# Variants of a minibinder against a Methylobacterium DUF1488 protein

The target is a DUF1488 domain-containing protein from Methylobacterium.

Target sequence: MPKHLCIDPHDPYAQHEVLVEFERDGSGLRLVAVIDGYDDDILGDLVEAQREDLRREIADADCPLADPIPMPPNHGTTSSLAPR

Starting binder sequence: SNLSREERLAEIEMYARMIELIDRIREALKNYVQREIAGMGEEEKEEFIASYRGIFMSLRLMKRHLERLISHLAQ

Folding the sequences together gives this model.
Amino acid sequence: MPKHLCIDPHDPYAQHEVLVEFERDGSGLRLVAVIDGYDDDILGDLVEAQREDLRREIADADCPLADPIPMPPNHGTTSSLAPR
Amino acid sequence: SNLSREERLAEIEMYARMIELIDRIREALKNYVQREIAGMGEEEKEEFIASYRGIFMSLRLMKRHLERLISHLAQ
């Protein structure tokens, strides 16, 4: 049962999260429930634009993370004490 | 081809510092918006706040991406 924490579409400051339950069906995502911080399912209260934003958040989280790109080495260590 | 442990830890620390900066920016912006709306009527207030949601959303999504990078490097 796939679940994902998304940003609450009703929060104008994007501070709170909702737990989205969803299913993958072939080519897309079907939202099953959107549970807010009060444990209420608010899916029925969302307009289509808000539902699409949630689908986009979930799809973006599936974006593959490639192997870390090598970074230039940090010069020296940040620790001044070497444990013994 | 993979990063050394020291290089991974340095990269993680860099991302954590970026997250801290993002959180400071978000708080400062919220405080700015709250000050600006204090004298507005309800319709003007709603439009003003809505005009900033895109910025707040972007800041939050950048933070989540950095958290994912940290988690990946910590594996």
């Amino acid at each position: 049962m796939p679940k994902h924490l998304c940003i609450d579409p009703h929060d104008p400051y994007a501070q709170h999260e909702v737990l989205v339950e969803f299913e993958r069906d072939g080519s897309g995502l079907r939202l099953v429930a959107v549970i807010d911080g009060y444990d209420d399912d608010i899916l029925g209260d969302l307009v289509e634009a808000q539902r699409e934003d949630l689908r986009r958040e979930i799809a973006d989280a599936d974006c593959p993370l490639a192997d870390p790109i090598p970074m230039p080495p940090n010069h020296g260590t940040t620790s001044s004490l070497a444990p013994r | 081809s993979n990063l050394s442990r020291e290089e991974r830890l340095a990269e993680i620390e860099m991302y954590a510092r970026m997250i801290e900066l993002i959180d400071r920016i978000r708080e400062a912006l919220k405080n700015y918006v709250q000050r600006e709306i204090a004298g507005m009527g309800e319709e003007e207030k709603e439009e003003f706040i809505a005009s900033y949601r895109g910025i707040f959303m972007s800041l939050r999504l950048m933070k989540r991406h950095l958290e994912r990078l940290i988690s990946h490097l910590a594996q």

Nothing here was measured experimentally; all structures and binding effects are computational predictions.

1. Does Glu11Tyr impair binding of this binder to the target? Prediction: No, it greatly improves binding. Glu11, in the binder's first helix, has no steady partner. Tyrosine lies against target Pro68 and Met71 and hydrogen-bonds to the backbone of Ile69. The ring probably suits this nonpolar stretch of loop better than a carboxylate does. The variant becomes the incumbent, the best design so far and the base for further mutations.

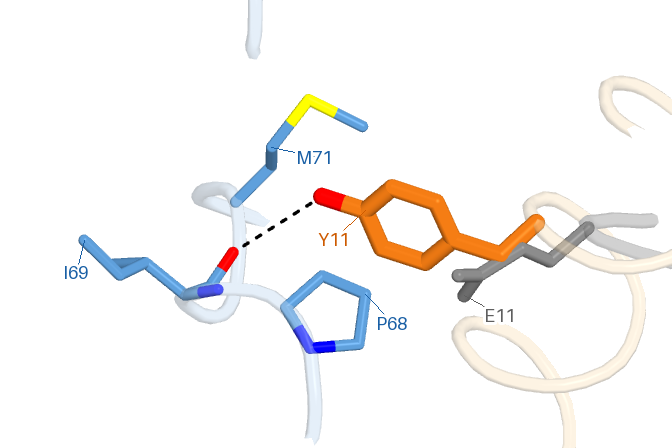
Glu11Tyr beside target Pro68, Ile69 and Met71, with the old side chain gray, the new one orange and target residues blue. Each close-up shows one of several predicted models, with close polar atoms joined by dashes; the text counts only contacts that most of the models share.

2. Would Lys30Phe with Met57Tyr be a step backward for this binder? Prediction: No, a large step forward. Phe30 gives up lysine's hydrogen bond to target Gln15 but stays against Tyr13. In the second helix, Tyr57 keeps methionine's contacts with target Ile7 and Glu57, reaches Ala14 and Asp53, and hydrogen-bonds to Glu57. A ring with a polar tip seems suited to this partly nonpolar, partly acidic patch, though neither mutation can be credited alone. Both are carried forward.

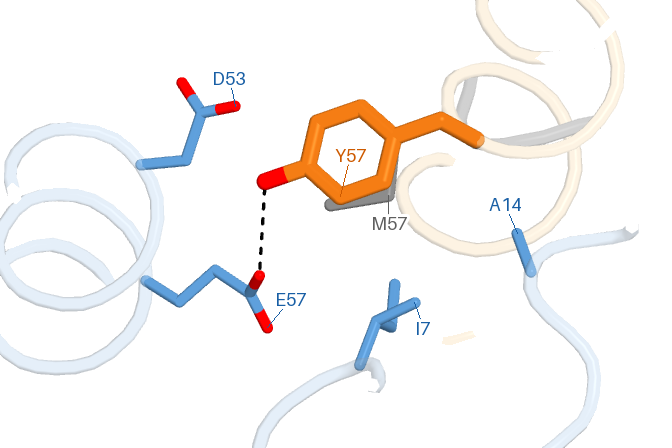
Met57Tyr with target Ile7, Ala14, Asp53 and Glu57.

3. How does Arg60Leu with Arg68Ile rate as a change to binding? Prediction: Very harmful, most likely. Arg60 forms a salt bridge with target Glu17 and hydrogen-bonds to the backbone of Ala14 and Gln15, while binder Arg68 bonds to the target backbone at Asp60, Ala61 and Cys63. The nonpolar replacements retain some packing but cannot donate side-chain hydrogen bonds, which may be why the binder shifts on the target. The incumbent stays.

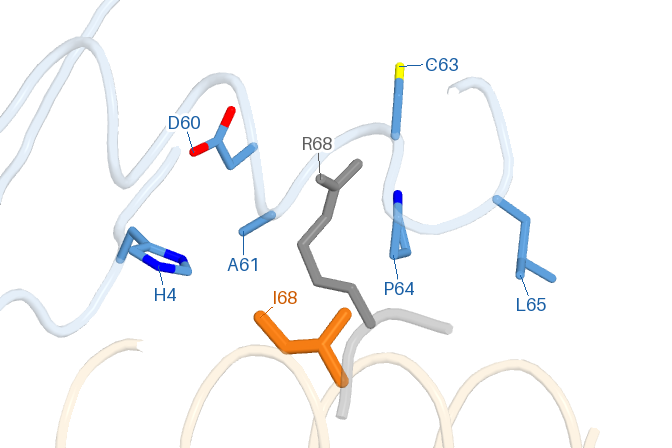
Arg68Ile with target Asp60, Ala61, Cys63 and Leu65.

4. Does Glu7Gln impair binding? Prediction: No; binding is left intact. Glu7 hydrogen-bonds to the backbone of target Met71, whereas glutamine only grazes Pro70 and Met71. Binder Ser1 also loses its bond to target Asp67, so these bonds appear to contribute little. With no gain, the mutation is dropped.

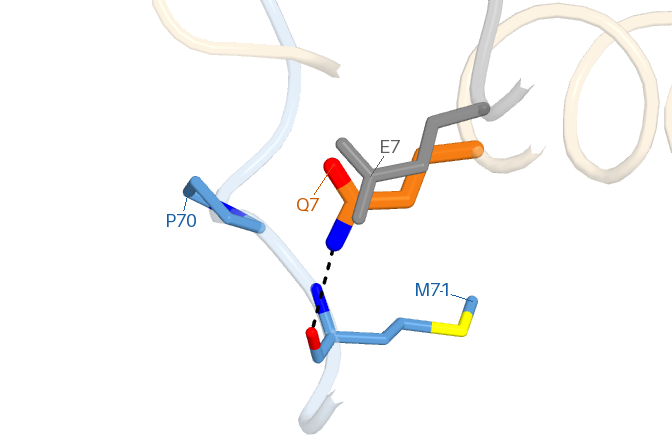
Glu7Gln near target Pro70 and Met71.

5. Would Leu69Tyr be a step backward? Prediction: No, more like standing still. Either side chain rests on target Leu65, and tyrosine adds a hydrogen bond to the backbone of Ala66. That bond may merely replace one with water. The incumbent keeps Leu69.

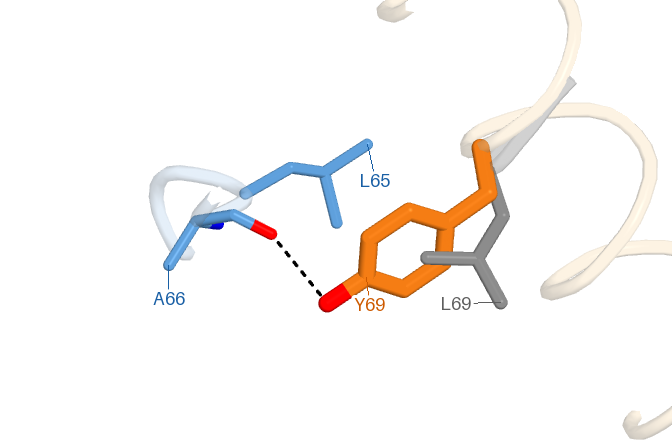
Leu69Tyr beside target Leu65 and Ala66.

6. How does Leu61Ile rate as a modification? Prediction: Neutral, most likely. Both isomers contact target Ile7 and Glu57, suggesting that the branching of this side chain matters little. Binder Leu69 loses touch with target Leu65 at no evident cost. Leu61 is retained.

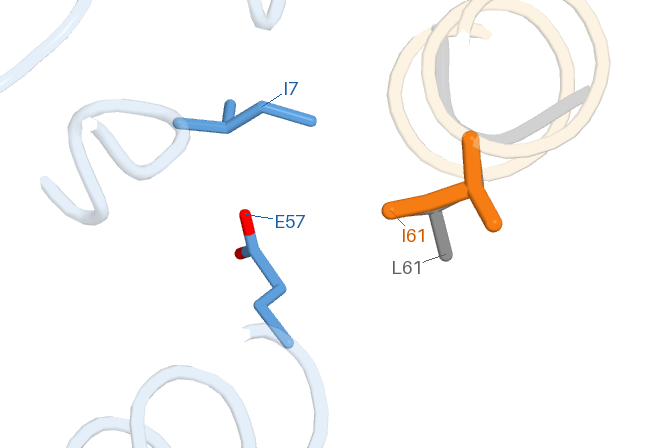
Leu61Ile with target Ile7 and Glu57.

7. Do Tyr57Phe and His72Arg together impair binding? Prediction: Yes, binding is severely impaired. Without the hydroxyl, Phe57 loses the hydrogen bond to target Glu57 and the contacts with Ala14 and Asp53. Arg72 stays against target Leu65, adds a bond to its backbone, and replaces histidine's hydrogen bond to Asp67 with a salt bridge. The missing hydroxyl looks the likelier cause, but the pairing leaves that open. Neither mutation is kept.

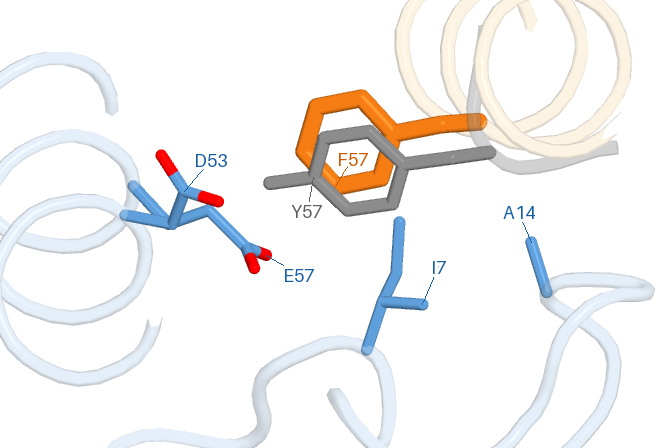
Tyr57Phe among target Ile7, Ala14, Asp53 and Glu57.

8. Would Asn2Ile with Glu7His set the binder back? Prediction: No, it stays about level. Asn2, in the binder's opening loop, only brushes the target, while Ile2 bonds to target Asp67 through its own backbone. His7 loses glutamate's bond to target Met71 and finds no lasting partner. The effects may be small or may cancel, and the incumbent stands.

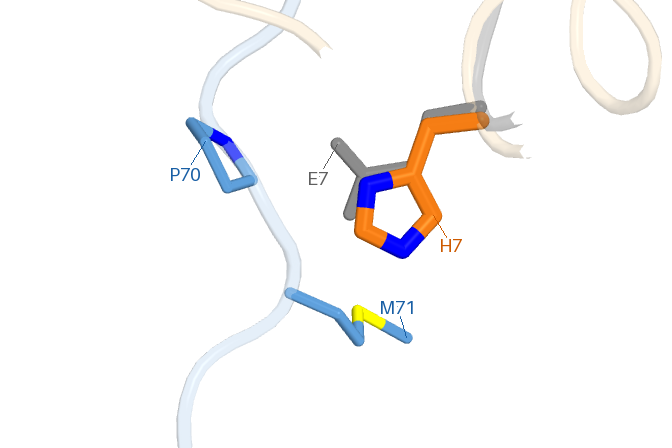
Glu7His near target Pro70 and Met71.

9. How does Arg53Ser with His65Phe rate? Prediction: Beneficial, most likely. Ser53 still touches target Pro12 but gives up arginine's contact with Pro9 and its bonds to the backbone of Asp8 and Asp11. Binder Phe65 settles against target Leu65, which histidine hardly reaches. Better nonpolar packing could explain the gain, as could no longer having to immobilize a flexible arginine. Both mutations enter the incumbent.

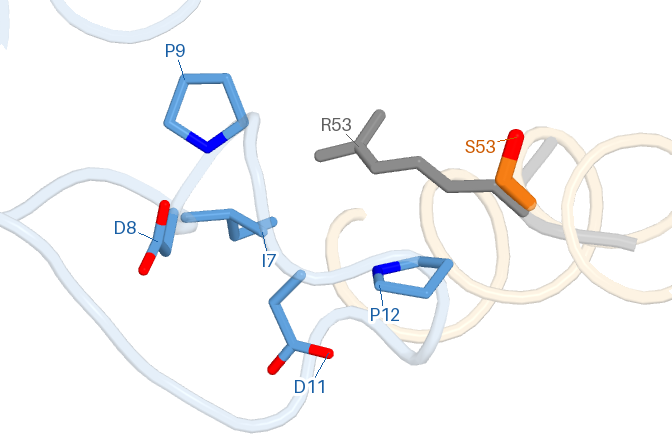
Arg53Ser with target Asp8, Pro9, Asp11 and Pro12.

10. Does Ile49Phe impair binding? Prediction: Yes, binding is impaired. Both side chains sit against target Pro12 and Tyr13, and binder Val33 even gains contact with that tyrosine. The contacts do not explain the decline. Ile49 stays.

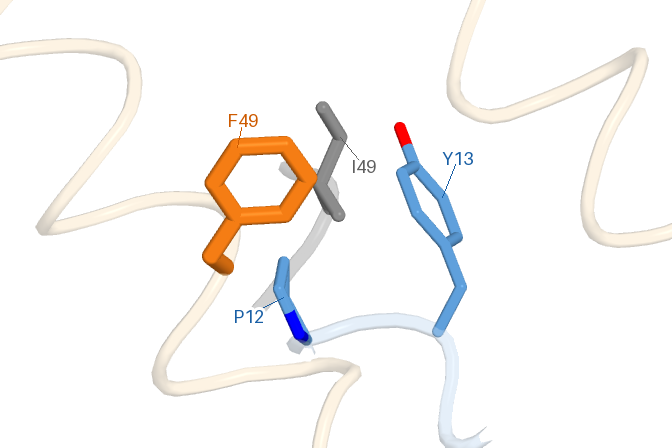
Ile49Phe beside target Pro12 and Tyr13.

11. Would Arg60Tyr with Arg68Leu be a step backward? Prediction: Yes, binding worsens sharply. Tyr60 trades the salt bridge with target Glu17 for a hydrogen bond and loses the backbone bonds to Ala14 and Gln15. Binder Leu68 touches only target Pro64, leaving arginine's backbone partners behind. As in variant 3, the binder moves, again suggesting that one or both arginines hold it in place. The incumbent is unchanged.

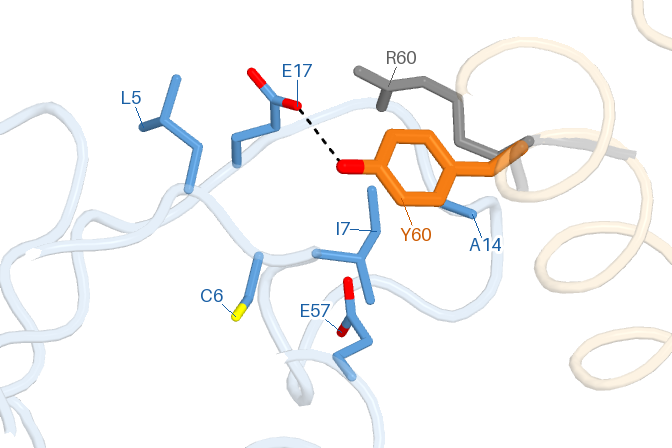
Arg60Tyr near target Ile7, Ala14 and Glu17, with the old binder laid onto the new pose.

12. How does Arg26Met with Arg64Lys rate? Prediction: Neutral, most likely. Met26 loses arginine's hydrogen bond to target Gln15. Lys64 preserves the bond to the backbone of target Leu5, the contact with Ile7 and the salt bridge with Glu57, and adds a bridge to Glu17. Lysine's positive charge apparently serves here as arginine's does. Neither mutation is adopted.

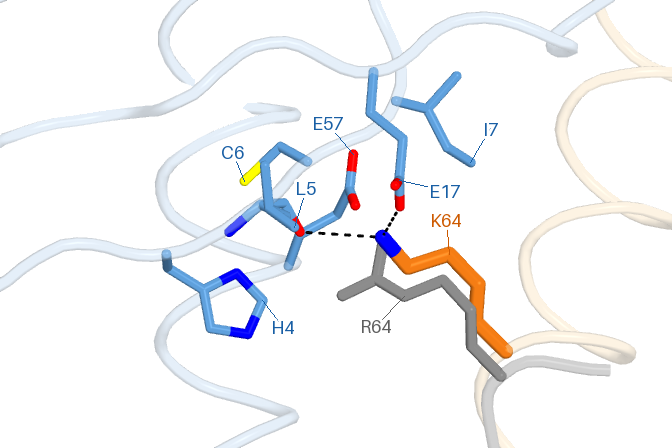
Arg64Lys with target Leu5, Ile7, Glu17 and Glu57.

13. Do Asn2Val and Arg26Asn impair binding? Prediction: No; binding is about the same. Val2, like asparagine, only skims the target near Asp67. The shorter Asn26 loses the hydrogen bond to target Gln15, which again seems dispensable. The incumbent remains.

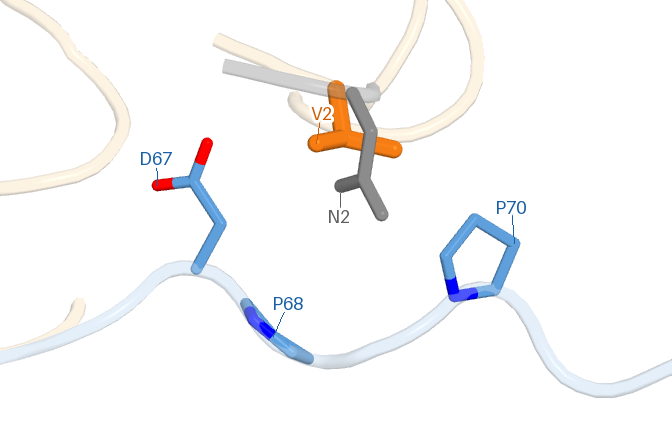
Asn2Val near target Asp67, Pro68 and Pro70.

14. Would Arg60Trp be a step backward? Prediction: Yes, a large one. Tryptophan leans on target Ile7 and Glu17 but makes neither arginine's salt bridge nor its backbone bonds. Nearby, binder Leu61 loses contact with target Ile7, and binder Arg64 switches its salt bridge from target Glu57 to Glu17. This variant isolates position 60 and suggests that bulk cannot replace arginine's charge and hydrogen bonding. Arg60 is kept.

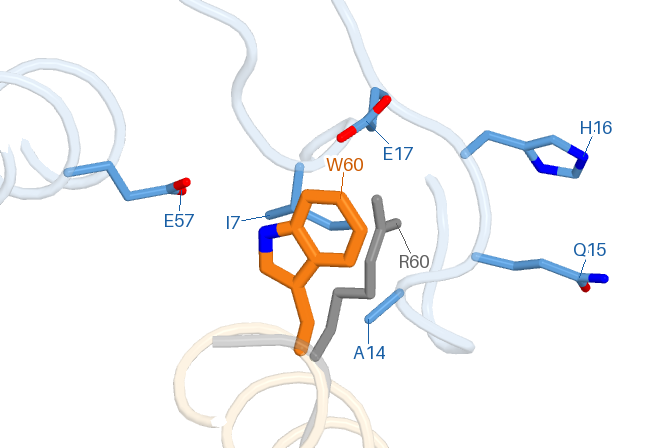
Arg60Trp with target Ile7, Ala14, Gln15 and Glu17.

15. How does Tyr57Lys with Leu61Phe rate? Prediction: Harmful, most likely. Lys57 gains a salt bridge with target Asp53 but forfeits tyrosine's packing and its hydrogen bond to target Glu57. Binder Phe61 has the same partners as leucine. The salt bridge probably fails to make up for the tyrosine, although the larger Phe61 could share the blame. Both are set aside.

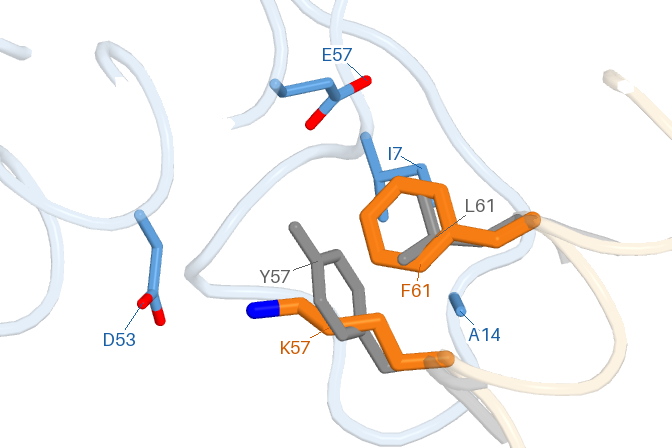
Tyr57Lys and Leu61Phe with target Ile7, Ala14, Asp53 and Glu57.

16. Does Ala10Thr impair binding? Prediction: No; binding is left intact. Neither residue at this first-helix position makes lasting contact with the target, which probably explains the indifference. Ala10 stays.

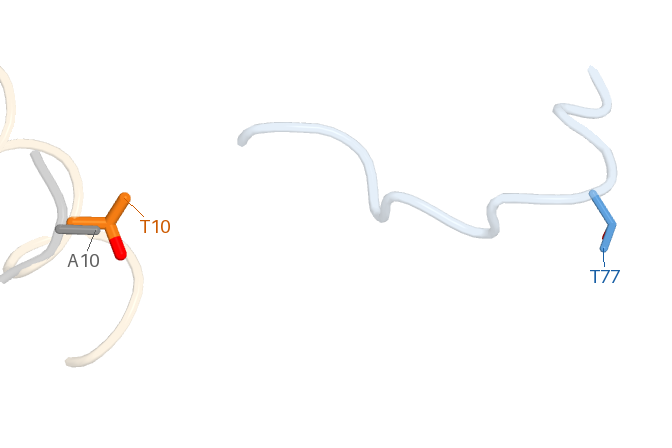
Ala10Thr shown with target Thr77.

17. Would Phe30Tyr be a step backward? Prediction: No, more like standing still. Either ring lies against target Tyr13, and the added hydroxyl finds no bonding partner on the target, so it seems to offer nothing extra. Phe30 is retained.

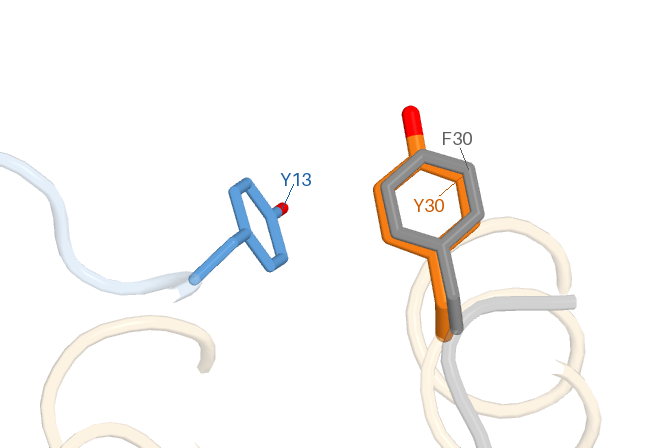
Phe30Tyr beside target Tyr13.

The best design overall is variant 9, which carries Glu11Tyr, Lys30Phe, Arg53Ser, Met57Tyr and His65Phe. It is predicted to bind far better than the start, and its interface is modelled with confidence.

Final binder sequence: SNLSREERLAYIEMYARMIELIDRIREALFNYVQREIAGMGEEEKEEFIASYSGIFYSLRLMKRFLERLISHLAQ

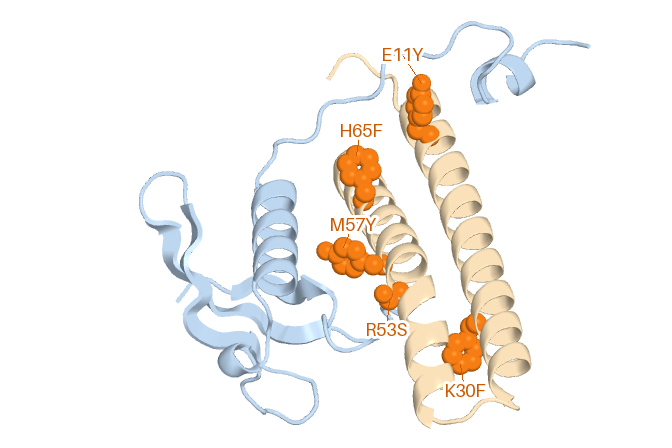
The whole final complex, with the target pale blue, the binder pale orange and the side chains that differ from the start as orange spheres.

For this target, the predictions favor tyrosine at binder positions 11 and 57, where it both packs and hydrogen-bonds. Tyr11 meets the target loop from Pro68 to Met71 and helps on its own. Tyr57 spans target Ile7, Asp53 and Glu57, though its evidence comes from paired mutations. They also favor arginine at binder position 60, facing target Glu17 and the nearby backbone, and probably at 68, which is only ever changed along with 60. Either arginine or lysine appears to serve at 64.

Around these, the predictions favor nonpolar cover: an aromatic ring at binder position 30 on target Tyr13, isoleucine at 49 on target Pro12 and Tyr13, leucine or isoleucine at 61 on target Ile7, and phenylalanine at 65 on target Leu65, paired with serine at 53. They argue against replacing Arg60 with a nonpolar or aromatic residue, enlarging Ile49 to phenylalanine, or making either paired change that removes Tyr57. The mutations tried at binder positions 2, 7, 10, 26 and 69 leave predicted binding about the same, even when a hydrogen bond is gained or lost.